The target is the ribosomal-processing cysteine protease Prp from Saccharibacillus, or possibly one domain of it.

Target sequence: MNSWDEDNPNPFVIRFYYNRKMTLCGFIAQGIIHSAPYGQDIVAAGVSTLVINTVHSLQELTKDKAEAAMTQNYTRCLLLDLQQRNRGSREAAVLLQSFEMGIYSIRNSYGEEHITIEQIQR

Starting minibinder sequence: SSDKEEFVEIILYGIMPNLIRIARKRGDKELLEQLYFVLKTILNDPDLSEEVRDDIRSMIRMVEEEMEQ

Predicted starting complex, target first:
Amino acid sequence: MNSWDEDNPNPFVIRFYYNRKMTLCGFIAQGIIHSAPYGQDIVAAGVSTLVINTVHSLQELTKDKAEAAMTQNYTRCLLLDLQQRNRGSREAAVLLQSFEMGIYSIRNSYGEEHITIEQIQR
Amino acid sequence: SSDKEEFVEIILYGIMPNLIRIARKRGDKELLEQLYFVLKTILNDPDLSEEVRDDIRSMIRMVEEEMEQ
Repeated sequence: MNSWDEDNPNPFVIRFYYNRKMTLCGFIAQGIIHSAPYGQDIVAAGVSTLVINTVHSLQELTKDKAEAAMTQNYTRCLLLDLQQRNRGSREAAVLLQSFEMGIYSIRNSYGEEHITIEQIQR
Repeated sequence: SSDKEEFVEIILYGIMPNLIRIARKRGDKELLEQLYFVLKTILNDPDLSEEVRDDIRSMIRMVEEEMEQ
């Protein structure tokens, strides 16, 4: 297996993580933010903005500790206490649900060829 | 489409100013760079009005100035 066989046909993959109580506790976003093909730029920009805004809103508006890493084509944002112990603020839950709603709204508006969504329970 | 134009306006006027403010307050150059690439990406779209393009350019200049600090 090599990289050319595994070329991503979609610019973004968003993985939503749910704990054992089926509570949304974080996400991993993968995609190329600033090298997307022309004609897909607006969708990429929108997804990237929602990702960036959600991570920073969690930091600014909640006291929850997020395990977060952000690079040009990868973001991980996981609330470990919520994931492992189902303990998190209402503010964080609402922000994550708002992010989920926004991602589905973009996917529904522009089609699945732009955003691949996966739901992971752990 | 007209949905695309509304979408861009939400990004630029609803979200981006707060993210730029946060980046400036923190001196967060990595965040500034991420915002810069988002703005450049939007600017490449051929369907934007010139008014929106001018606003994007203004935001890019602001981000560039902060990255130079």

All structures and binding changes here are computed predictions, not laboratory measurements.

## F7L

The binder's F7, in helix 1, rests against target I42, G46, I106 and Y110. What happens when F7L replaces its ring with a smaller side chain?

Predicted affinity is higher, and this candidate becomes the baseline, the design on which further mutations are made. L7 keeps all those partners except I106, while binder D3 gains packing and a backbone hydrogen bond with target Y110. Leucine may let this end of the helix settle closer.

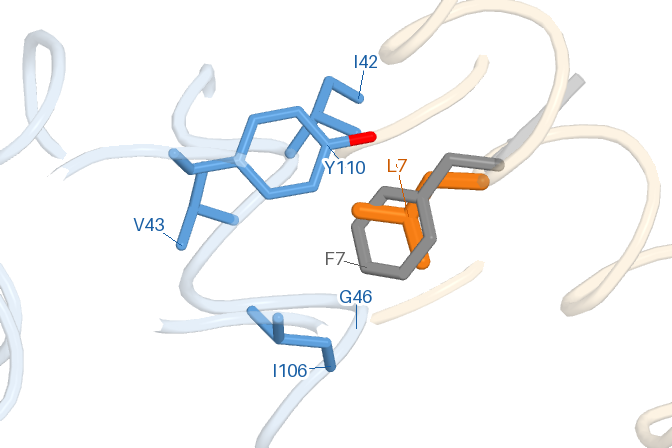
F7L, with the old side chain gray, the new one orange, and target I42, G46, I106 and Y110 blue. Throughout, dashed lines are the polar contacts of just the one model drawn; the discussion ignores those that don't recur across predictions.

## R26Y

Binder R26 hydrogen-bonds to target H56 and Q59 and forms a salt bridge with E60. Can the tyrosine of R26Y do that job?

The mutation is computed to be strongly unfavorable, so arginine stays. No reliable bound structure emerges, but tyrosine lacks the positive charge that presumably suits target E60.

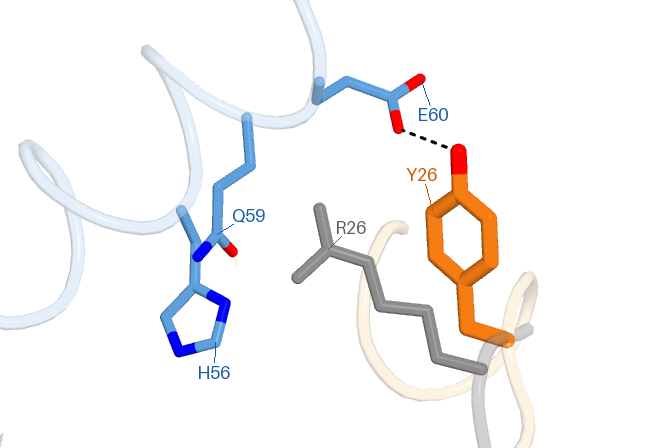
R26Y beside target H56, Q59 and E60.

## I15H

Midway along helix 1, binder I15 touches target T49 and N53. How does the more polar I15H fare?

It is computed to be favorable and joins the baseline. H15 keeps both neighbors and adds target L50, while binder L7 reaches target I106. A flat, polar ring plausibly suits this mixed polar and hydrophobic surface.

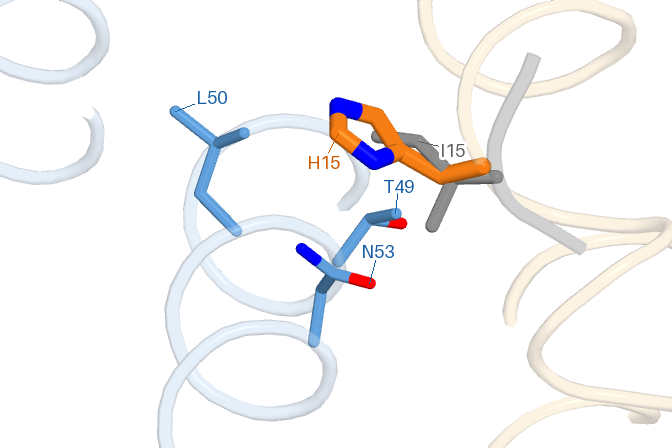
I15H with target T49, L50 and N53.

## K4R and I42E

Binder K4 lies against target I42 and Y110, and the binder's own I42, in helix 2, also meets target I42. What do K4R and I42E do together?

Predicted affinity is far lower, and neither is kept. The complex cannot be modelled with confidence. A negative charge against the target's isoleucine is the likelier cause, although neither mutation is tested alone.

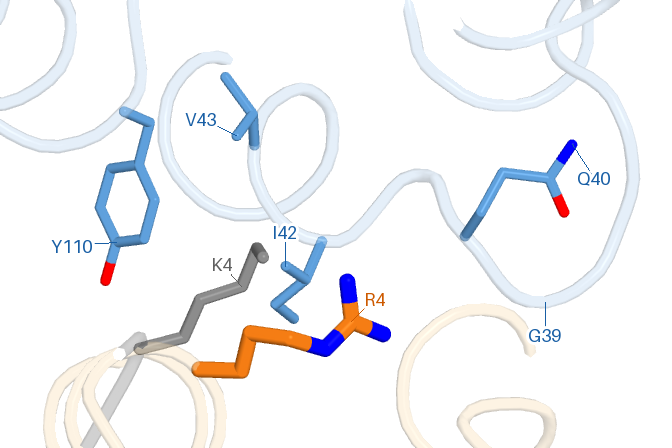
K4R near target I42, V43 and Y110.

## D3K, H15P and R26K

Binder D3 now only grazes target Y110, whereas H15 contacts target T49, L50 and N53, and R26 engages target H56, Q59 and E60. What follows from combining D3K, H15P and R26K?

The candidate is computed to be unfavorable, and the baseline stands. K3 gains packing and a backbone hydrogen bond with target Y110, but P15 loses target L50, and K26 retains only the salt bridge. Binder K25 also loses its salt bridge to target E60. Proline may disturb helix 1, though the effects cannot be separated.

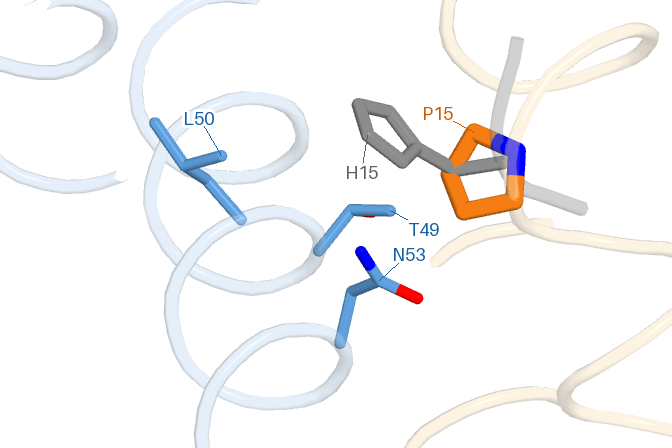
H15P with target T49, L50 and N53.

## I22V

Binder I22, in helix 1, leans on target E60. Does it matter that I22V removes a single carbon?

It does: predicted affinity is lower, so isoleucine remains. V22 still touches E60, but binder H15 loses target L50 and binder T41 loses target A45. The shorter side chain may shift how the whole binder sits.

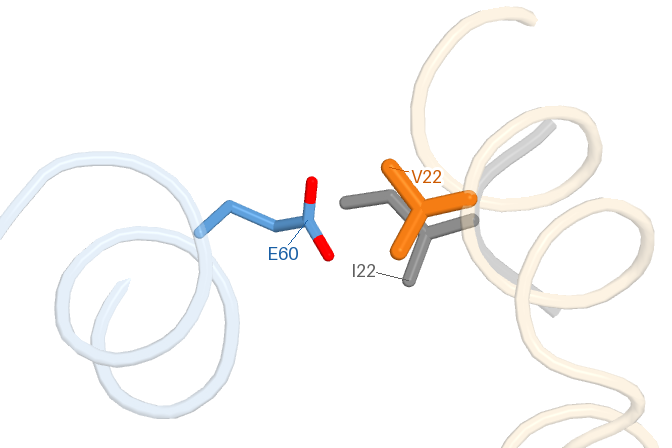
I22V next to target E60.

## I11F

In helix 1, binder I11 sits over target A45, G46 and T49. What does the larger ring of I11F bring?

It brings much lower predicted affinity and is dropped. The binder's placement becomes uncertain. Small alanine and glycine residues let helices approach closely, probably leaving too little room for phenylalanine here.

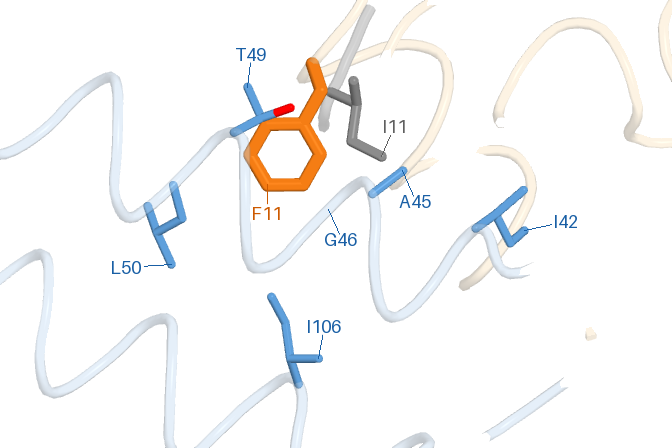
I11F among target A45, G46, T49 and L50.

## R26S and F37S

Binder R26 holds target H56, Q59 and E60, while F37, in helix 2, covers the target's loop residues Y38 and G39. What if R26S and F37S shorten both?

The pair is computed to be highly unfavorable and is set aside. Neither serine keeps a steady hold on the target, and binder T41 slips off target G39 and A45. Lost reach at either position could be responsible.

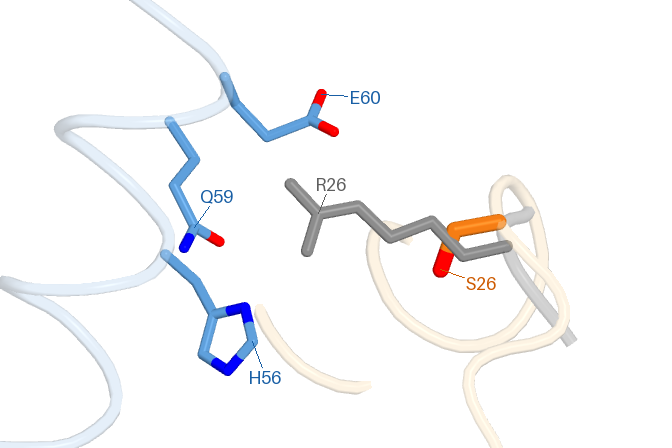
R26S beside target H56, Q59 and E60.

## K4Y

Binder K4, early in helix 1, contacts target I42 and Y110. How does an aromatic replacement, K4Y, compare?

Predicted affinity is about the same, and the baseline keeps lysine. Y4 adds target G39 and V43, while binder T41 loses target A45, so gains and losses may cancel.

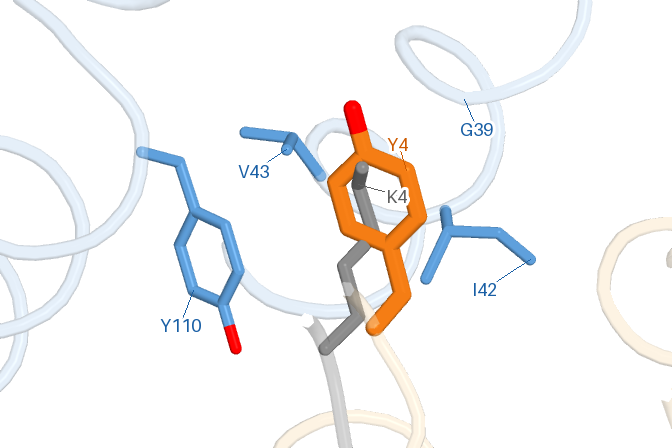
K4Y with target G39, I42, V43 and Y110.

## I11F, H15Y and I22Y

Along binder helix 1, I11 meets target A45, G46 and T49, H15 meets target T49, L50 and N53, and I22 meets target E60. How does the target receive I11F, H15Y and I22Y together?

Predicted affinity is far lower, and none carries forward. There is no dependable pose to inspect. I11F alone produces a similar outcome, so this candidate says little about either tyrosine.

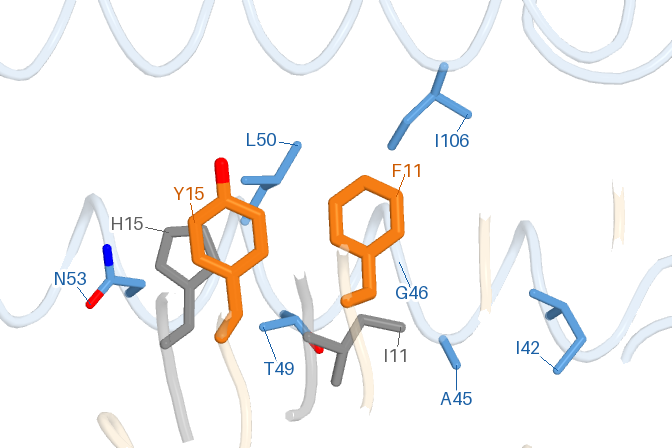
I11F and H15Y facing target A45, G46, T49, L50 and N53.

## N44L

At the end of helix 2, binder N44 hydrogen-bonds to the backbone of target G39. What comes of N44L, similar in size but hydrophobic?

The swap is computed to be unfavorable, so asparagine stays. L44 only brushes G39, and its side chain cannot hydrogen-bond. That loss probably outweighs the new contacts that binder V38 and I42 make with target A45.

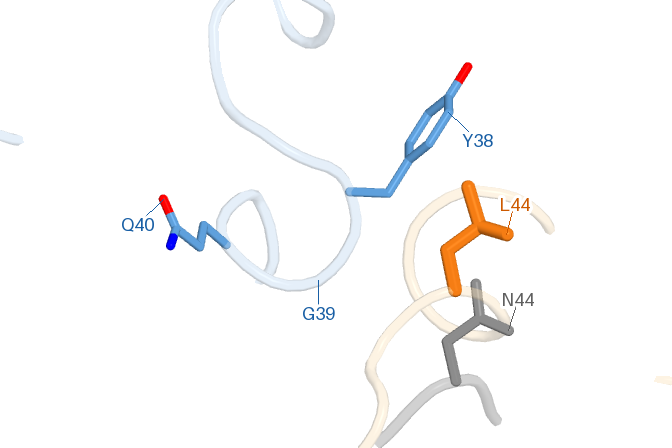
N44L near target Y38, G39 and Q40.

## I42F and I56L

Binder I42 touches target I42, while binder I56, in helix 3, has no lasting target contact. Where do I42F and I56L take the design?

Predicted affinity is higher, and both enter the baseline. F42 spans target I42 and A45, while L56 stays out of contact. Binder I11, L19 and V38 gain target L50, H56 and A45, respectively. The ring may fill spare hydrophobic space, but an indirect contribution from L56 remains possible.

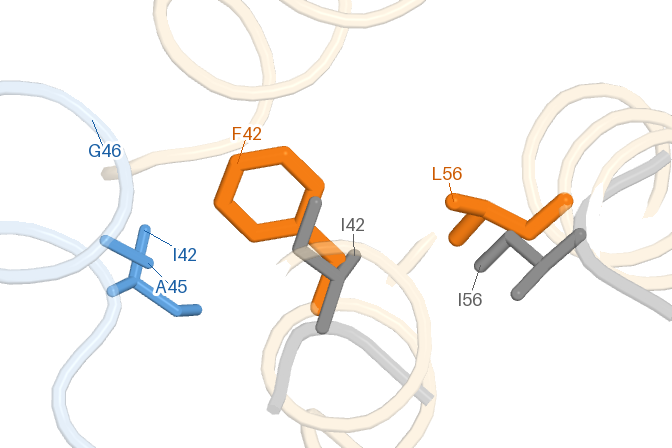
I42F and I56L, with target I42, A45 and G46.

## I22N

Binder I22 still rests on target E60. Does a polar side chain, through I22N, suit that charged neighbor?

The mutation is computed to be very unfavorable and is discarded, with no trustworthy bound arrangement. Taken with I22V, this suggests that the position needs enough hydrophobic bulk, perhaps to cover the glutamate's carbon chain.

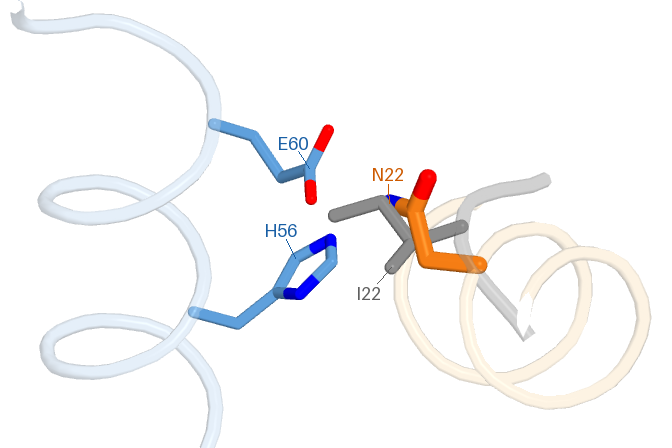
I22N beside target H56 and E60.

## V38I

Binder V38, in helix 2, contacts target A45. What does the extra carbon of V38I change?

Predicted affinity is essentially unchanged, so the baseline stands. I38 trades target A45 for T49, apparently an even exchange, and binder K25 gains packing against target E60.

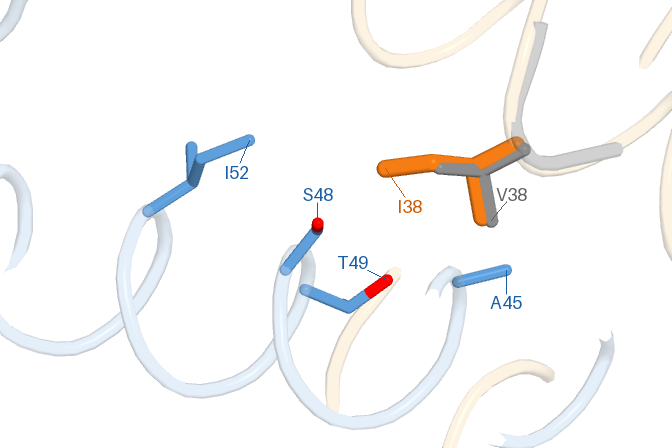
V38I with target A45, S48, T49 and I52.

## E33Q, V38I and T41V

In binder helix 2, E33 has no steady partner, V38 touches target A45, and T41 lies against target G39, Q40, D41 and A45. What do E33Q, V38I and T41V do as a set?

They are computed to be favorable, and all three join the baseline. V41 keeps threonine's partners and adds target I42, I38 moves to target T49, and Q33 stays out of contact. Since V38I alone is neutral, exchanging a hydroxyl for a methyl at position 41 is a plausible cause. Removing the charge of E33 could also matter.

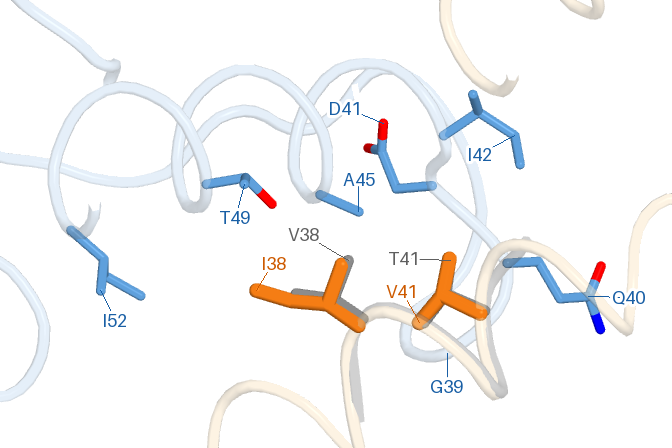
T41V and V38I facing target G39, D41, I42, A45 and T49.

## F37D

Binder F37 now touches just target Y38. What happens when F37D puts a charge in place of the ring?

Predicted affinity holds about level, and phenylalanine stays. D37 makes no steady target contact, so the ring appears dispensable. This points toward R26S as the trouble in the serine pair, although the baseline has changed since then.

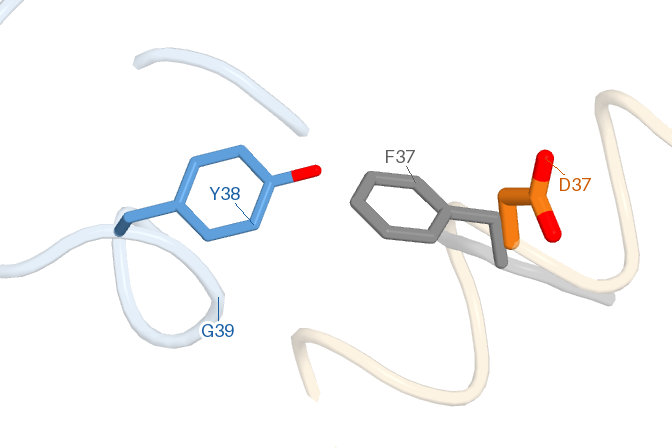
F37D near target Y38 and G39.

## Q34M

Binder Q34, in helix 2, lies against target I52. Is the methionine of Q34M a better match for that hydrophobic residue?

No: predicted affinity is much lower, and glutamine is retained. M34 still touches I52, and binder H15 even gains a hydrogen bond to target N53. The contacts do not explain this result.

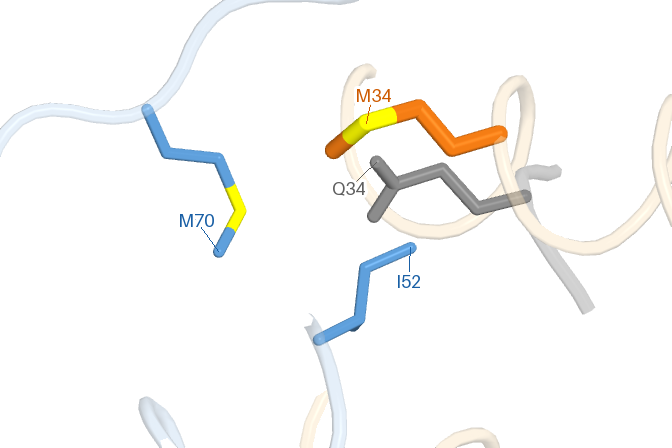
Q34M with target I52 and M70.

## L19Y and Q34W

Binder L19, in helix 1, nestles against target I52, N53 and H56, and binder Q34 shares I52. How do the aromatics of L19Y and Q34W fare there?

The candidate is computed to be strongly unfavorable, leaving the baseline intact. No convincing complex emerges. Two large rings may crowd target I52, though either mutation could suffice.

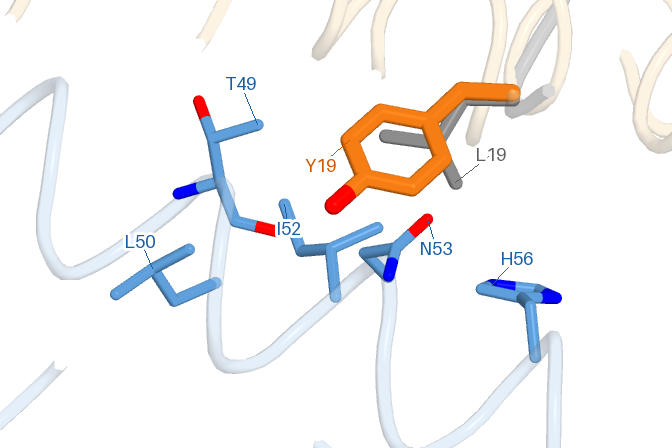
L19Y laid onto the earlier design's pose, with target T49, I52, N53 and H56.

## The final design

The best design is the candidate that adds E33Q, V38I and T41V to F7L, I15H, I42F and I56L. Its predicted affinity is far higher than the starting design's, and its interface is modelled with confidence.

Final sequence: SSDKEELVEIILYGHMPNLIRIARKRGDKELLQQLYFILKVFLNDPDLSEEVRDDLRSMIRMVEEEMEQ

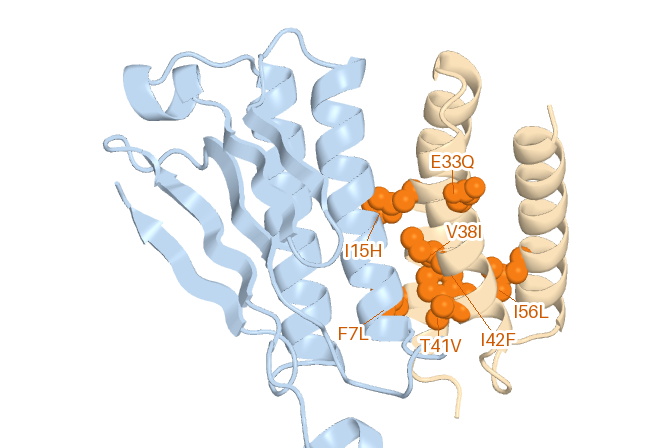
The final complex, with the target pale blue, the binder pale orange and the mutated side chains as orange spheres.

So what does this target want from a binder? Along binder helix 1, the predictions favor medium-sized hydrophobic side chains: L7 against target I42, I106 and Y110, I11 over target G46, T49 and L50, L19 by target I52, and I22 by target H56 and E60. Polar residues complete that face, with H15 against target L50 and N53, N18 hydrogen-bonding to target N53 and S57, and positively charged K25 and R26 pairing with target E60.

On binder helix 2, the predictions favor hydrophobic V41 and F42 around target I42 and A45, though each arrives with other mutations. They also favor keeping Q34 by target I52 and N44 bonded to the backbone of target G39.

Binder positions 4, 37 and 38 tolerate the single replacements tried. The predictions argue against phenylalanine at 11, a smaller or polar residue at 22, losing arginine at 26, methionine at 34 and leucine at 44. Less certainly, they also disfavor proline at 15, a negative charge at 42, and paired aromatics at 19 and 34.